The target is Immunity protein 49 from Amycolatopsis sp. YIM 10, or possibly one domain of it. The binding site is largely helical, mixing acidic residues such as glutamate and aspartate with nonpolar and aromatic ones.

The target's sequence is: MSGTDPEQMERFEAAPVLQLYYPPMELFYLLTQREDVKFNDSLANALELHKRYWTAEDERLRDPEGFVALGPLAIACLARDAGMIIEVESDYLPIHLLDGARVGEMST

The starting binder, a nanobody, is: EVQLVESGGGLVQAGESLRLSCAASGSIPSFFFTGWYRQPPGKQREGVAAIYGYILTIYAESVKGRFAISKANAKNTVYLQMNSLRPEDTAVYYCKVSRGDDSYWGQGTQVTVSS

Residues are numbered sequentially along each chain, not by an antibody scheme. Every structure and binding outcome here is computed, not measured.

At the start, the binder's CDR2 loop lies against target L18, Y22, E26 and Y29, with binder Y54 reaching K38 and D41. CDR1 touches target M9, E13, D41, N45 and L49, while CDR3 meets E10 and E13.

Do Y52F, K96R and R99K together weaken or strengthen the binder's grip? Neither, as predicted binding is essentially unchanged. Without its hydroxyl, binder residue 52 loses a hydrogen bond to the backbone of target E13, but still rests against E13 and L18 and adds F12. The salt bridge from binder position 96 moves from target E10 to E13, and position 99 remains peripheral. Individual effects could be cancelling, and the starting design stays.

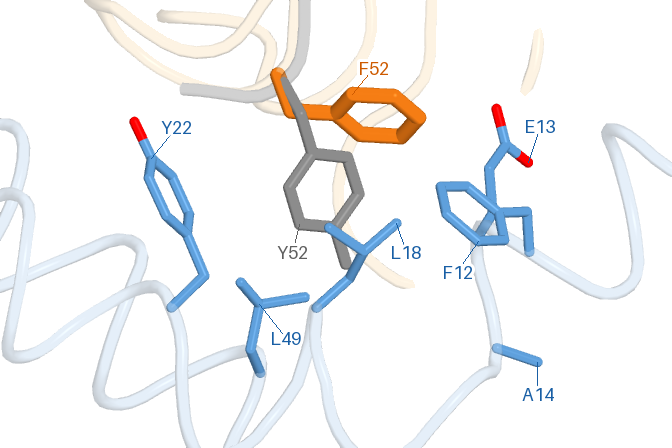
Y52F is shown near target F12, E13 and L18, with the old side chain gray, the new one orange and target residues blue. Each close-up shows one of several predicted models, with close polar atoms joined by dashes; the text goes by what most predictions agree on, which may be fewer bonds.

Is the I55W variant worth pursuing for binding? No, it is predicted to bind worse. Binder I55 nestles against target E26 and Y29, and its backbone hydrogen-bonds to E26. The tryptophan variant yields no reliable pose, so its contacts are unknown, but the large ring may be too bulky here.

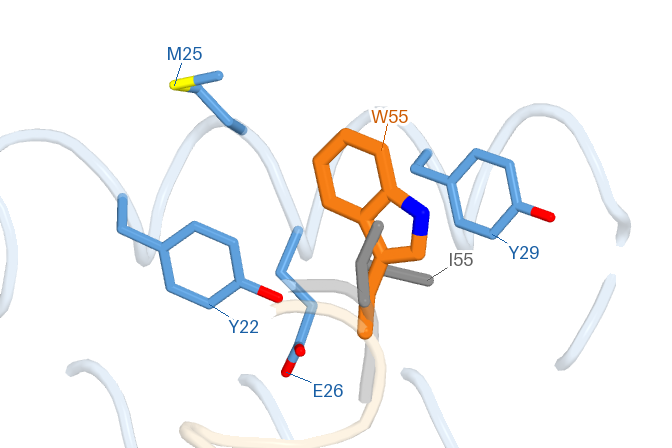
I55W is shown with target Y22, E26 and Y29.

Relative to the best design so far, is the I58E variant a tighter or a looser binder? It is predicted to be tighter. In CDR2, I58 only grazes target M9, whereas the glutamate lies against target F12. The binder shifts, and its Y52 loses the hydrogen bond to the target E13 backbone. No new charge pairing explains the gain, which may come from the altered pose. I58E is carried forward.

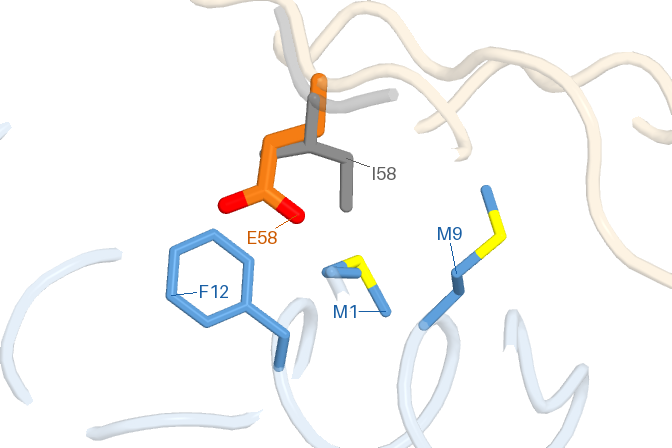
I58E is shown with target M9 and F12.

Gain, loss or no change from S30N? The prediction is essentially no change. In CDR1, S30 hydrogen-bonds to target D41. Asparagine bonds to the D41 backbone and touches target N45, while binder F33 gains contact with target M9. Either small polar residue seems adequate, and serine stays.

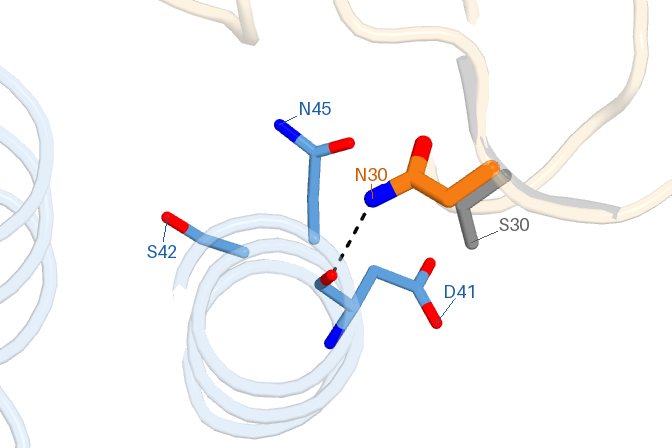
S30N is shown with target D41 and N45.

How does Y52G change affinity for the target? It lowers predicted affinity sharply. The ring of binder Y52 covers target F12 and L18, and with glycine no dependable pose emerges. Removing the side chain probably leaves this nonpolar patch uncovered and may also loosen CDR2.

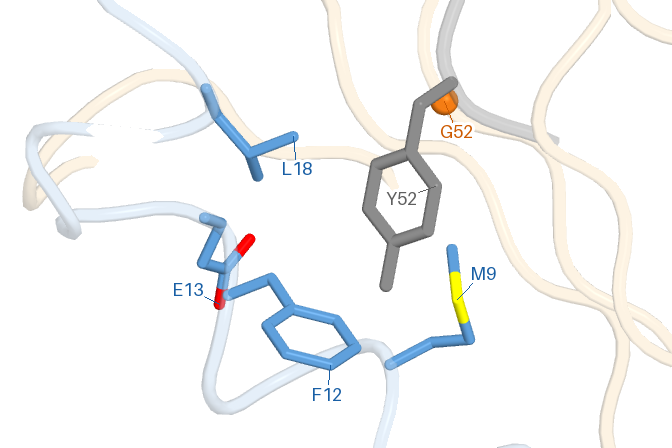
Y52G is shown with target F12 and L18.

Does G53P weaken or strengthen the grip? The modelled grip is far weaker. Binder G53 only brushes target E26, and the proline variant cannot be placed with confidence. Proline restricts the backbone and lacks an amide hydrogen, so it may distort the stretch of CDR2 whose next residues bond to the target through their backbone.

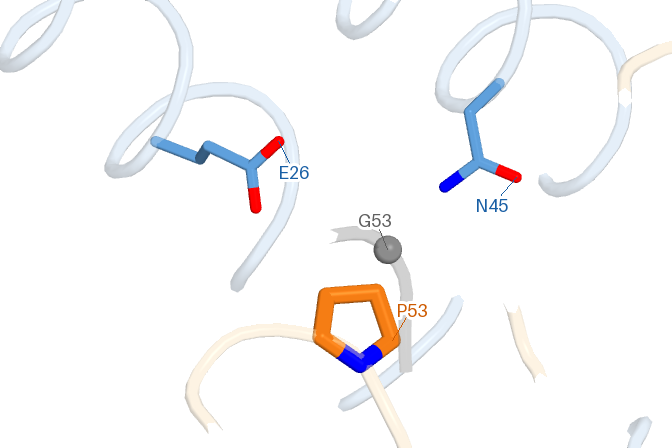
G53P is shown with target E26 and N45.

Is Y52F on its own worth pursuing? Yes, it is predicted to bind better. Binder Y52 rests on target F12 and L18, whereas phenylalanine settles against L18 and Y22 in a shifted pose, and binder S30 gains contact with target N45. The tyrosine's hydrogen bond had already gone with I58E, so a purely nonpolar ring plausibly suits the patch better. Y52F joins I58E in the best design so far.

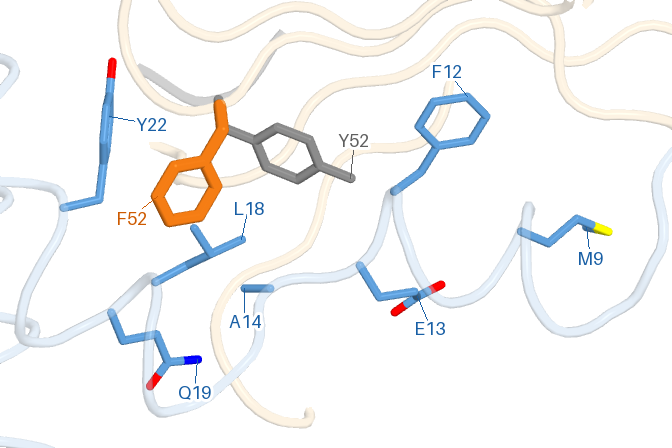
Y52F is shown with target F12, L18 and Y22.

Compared with the best design so far, is the F32D variant tighter or looser? Neither, as its predicted affinity is about the same. Binder F32 in CDR1 began against target N45 and L49 but has no consistent contact in the current pose. Aspartate forms a salt bridge with target R52, whose benefit may be offset by the cost of stripping water from both charges. Phenylalanine stays.

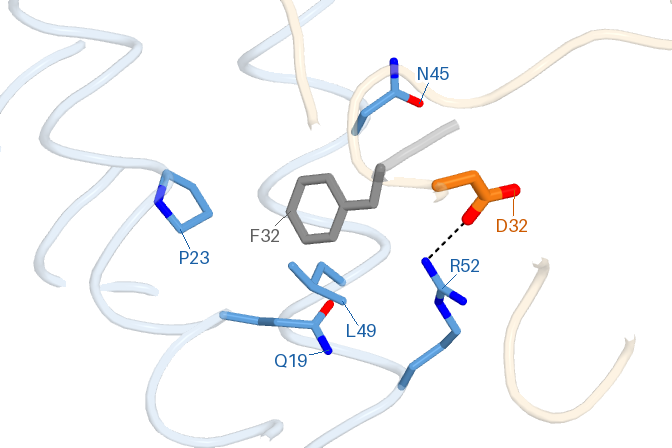
F32D is shown with target N45, L49 and R52.

Gain, loss or no change from F32R? The prediction is a large loss. Where phenylalanine had no stable partner, arginine forms salt bridges with target E26 and D41 and a hydrogen bond to N45. The binder moves, however: its I55 loses the backbone bond to target E26 and its S30 leaves N45, although CDR2 picks up contacts with target Y22 and L30. Arginine may be disturbing an acidic patch that CDR2 already uses, so new salt bridges need not mean a better interface.

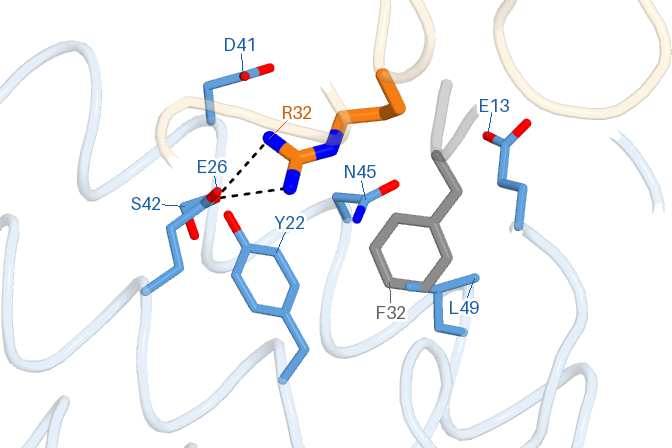
F32R is shown with target E26, D41 and N45.

How do F52S, L56A and Y59I together change affinity? Predicted affinity falls steeply. Binder F52 lies against target L18 and Y22, L56 touches Y22 and bonds to it through the backbone, and Y59 has no lasting contact. The variant has no trustworthy pose. Shrinking both nonpolar side chains around target Y22 is a likely cause, consistent with Y52G, but no single edit can be blamed.

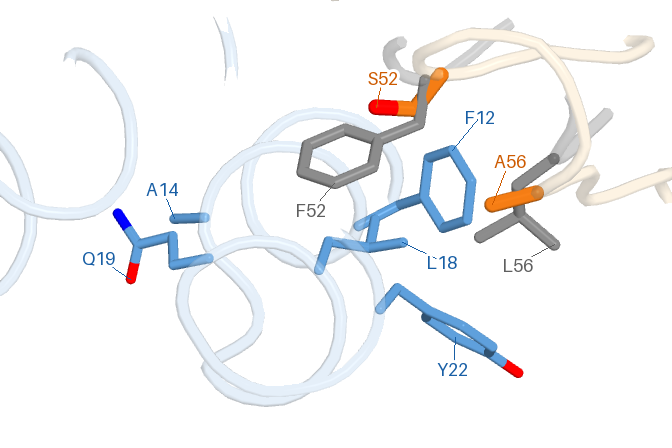
F52S and L56A are shown with target L18 and Y22.

Does R99K alone weaken or strengthen the grip? It weakens the predicted grip. In CDR3, R99 lies against target R52 despite their like charges. Lysine leaves that contact and only skims target E13, while binder F52 gains contact with target L49. Arginine's flat end group may offer useful packing in this pose, but the contacts do not settle the cause. The edit is not kept.

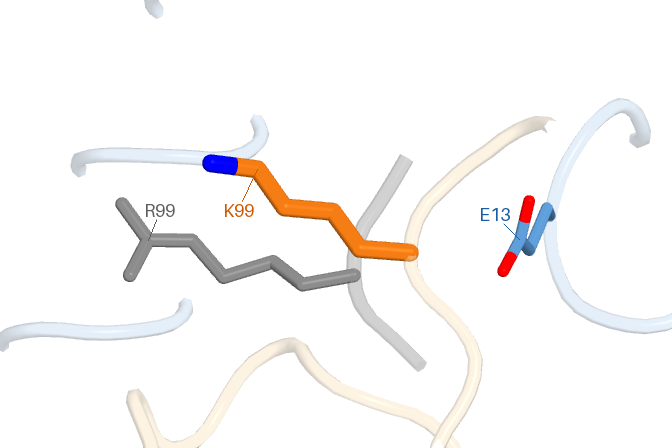
R99K is shown near target E13, with the old binder laid onto the new pose.

Is the L56F variant worth pursuing? No, its computed binding is worse. Binder L56 both touches target Y22 and hydrogen-bonds to it through the backbone. Phenylalanine spreads across target Y22, M25 and E26 but loses that bond. The larger ring may push the loop's backbone out of position, so leucine stays.

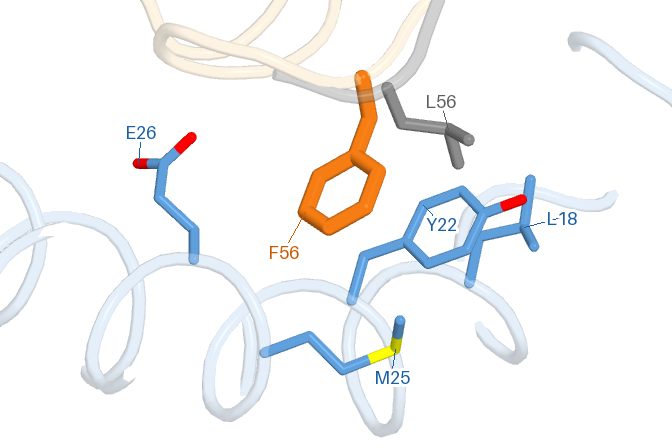
L56F is shown with target Y22, M25 and E26.

Against the best design so far, is the Y54H variant tighter or looser? It is predicted to be far looser. Binder Y54 lies along target E26, K38 and D41, hydrogen-bonding to D41 and, through its backbone, to E26. Histidine keeps those bonds but no longer packs against D41, and binder R99 gains a backbone bond to target R52. The smaller ring may fill the site less well, though so modest a change in contacts hardly explains the size of the loss.

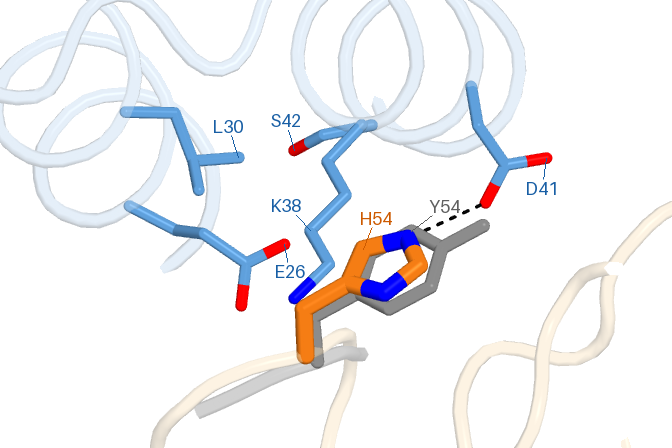
Y54H is shown with target E26, K38 and D41.

Gain, loss or no change from A50V, E58S and R99K together? The prediction is a gain. In CDR2, neither A50 nor E58 holds a steady contact by this stage. V50 now fits against target P6, M9 and E10, while S58 touches M9 and hydrogen-bonds to the backbone of target T4. Binder residue 99 trades the like-charged target R52 for the acidic E48. Binder F32 gains contacts with target E13, E48 and R52, while S30 stops packing against N45.

Better filling around target M9 is a plausible reason, but no edit can take the credit alone. R99K was unfavorable by itself, so it either depends on its partners or is outweighed by them. All three are carried forward.

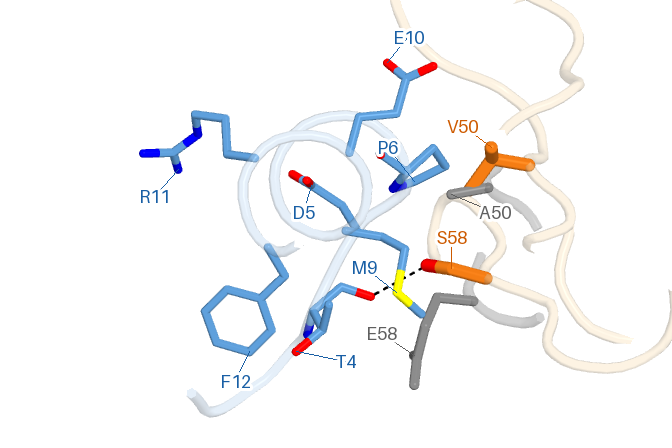
E58S and A50V are shown with target T4, P6, M9 and E10.

How do F32L, Y54M and S58N together change affinity? They are predicted to lower it greatly. Binder F32 now sits among target E13, N45, E48, L49 and R52, Y54 holds E26, K38 and D41, and S58 bonds to T4. No reliable pose is found for the variant. Losing the tyrosine is a reasonable suspect given Y54H, but the other edits may contribute.

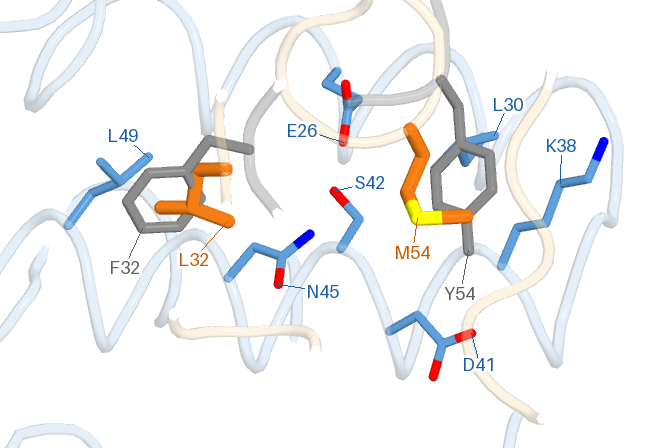
Y54M and F32L are shown with target E26, K38, D41, N45 and L49.

Does I55L weaken or strengthen the grip? Neither, as the modelled grip barely changes. Like isoleucine, leucine rests on target E26 and Y29 and keeps the backbone bond to E26. Taken with I55W, this suggests that a medium aliphatic side chain fits regardless of its branching. Isoleucine stays.

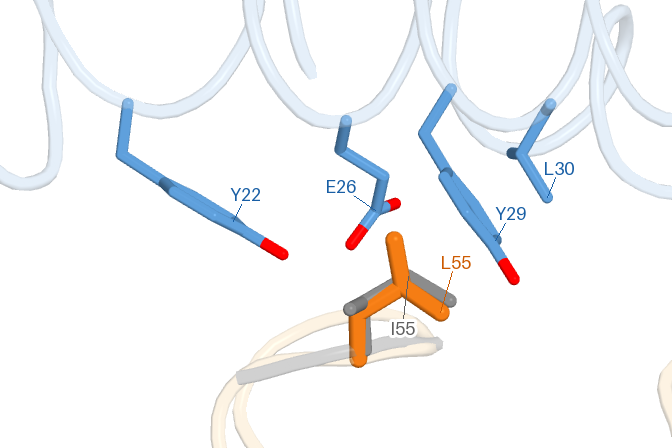
I55L is shown with target E26 and Y29.

Is the Y54R variant worth pursuing? No, it is predicted to bind far worse. Arginine might seem a good partner for target E26 and D41, but it replaces a ring that also lies against the positive K38, and the variant has no dependable pose. As with histidine, the likely problem is losing tyrosine's combination of reach, flat surface and hydroxyl.

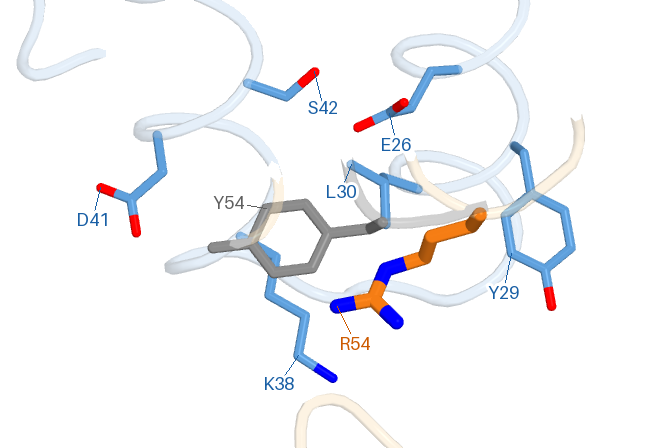
Y54R is shown with target E26, K38 and D41.

The best design overall carries A50V, Y52F, I58S and R99K relative to the start, with position 58 having passed through glutamate. It is predicted to bind far better than the starting design, and its modelled interface is moderately confident.

Its sequence is: EVQLVESGGGLVQAGESLRLSCAASGSIPSFFFTGWYRQPPGKQREGVAVIFGYILTSYAESVKGRFAISKANAKNTVYLQMNSLRPEDTAVYYCKVSKGDDSYWGQGTQVTVSS

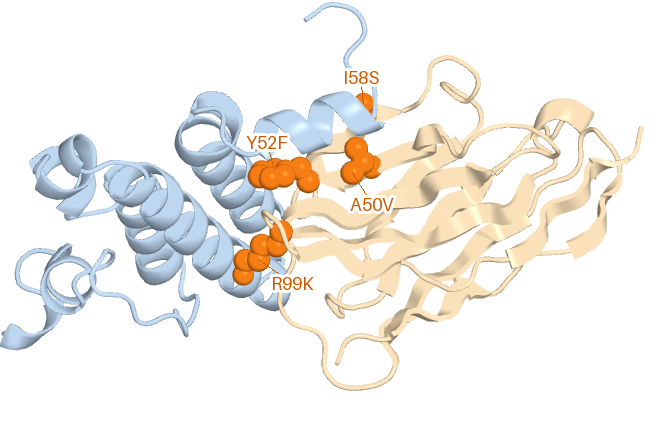
The final complex is shown with the target pale blue, the binder pale orange and the side chains that differ from the start as orange spheres.

The predictions favor a binder anchored by CDR2. They call for tyrosine at binder position 54 against target E26, K38 and D41, and an aromatic ring at 52, preferably phenylalanine, against target L18 and Y22. Binder position 55 suits isoleucine or leucine, 56 suits leucine, and 53 is best left as glycine, probably preserving the loop's backbone bonds to target Y22 and E26.

Around this core, the favored design has V50 and S58 near target M9 and K99 beside target E48, though these are supported only as a set. It keeps a small polar residue at binder position 30, phenylalanines at 32 and 33, and the salt bridge from K96 to target E10. The predictions discourage stripping the ring from binder position 52, proline at 53, replacing Y54, bulky aromatics at 55 or 56, and arginine at 32. Although the site is acidic, they favor close fit over added positive charge.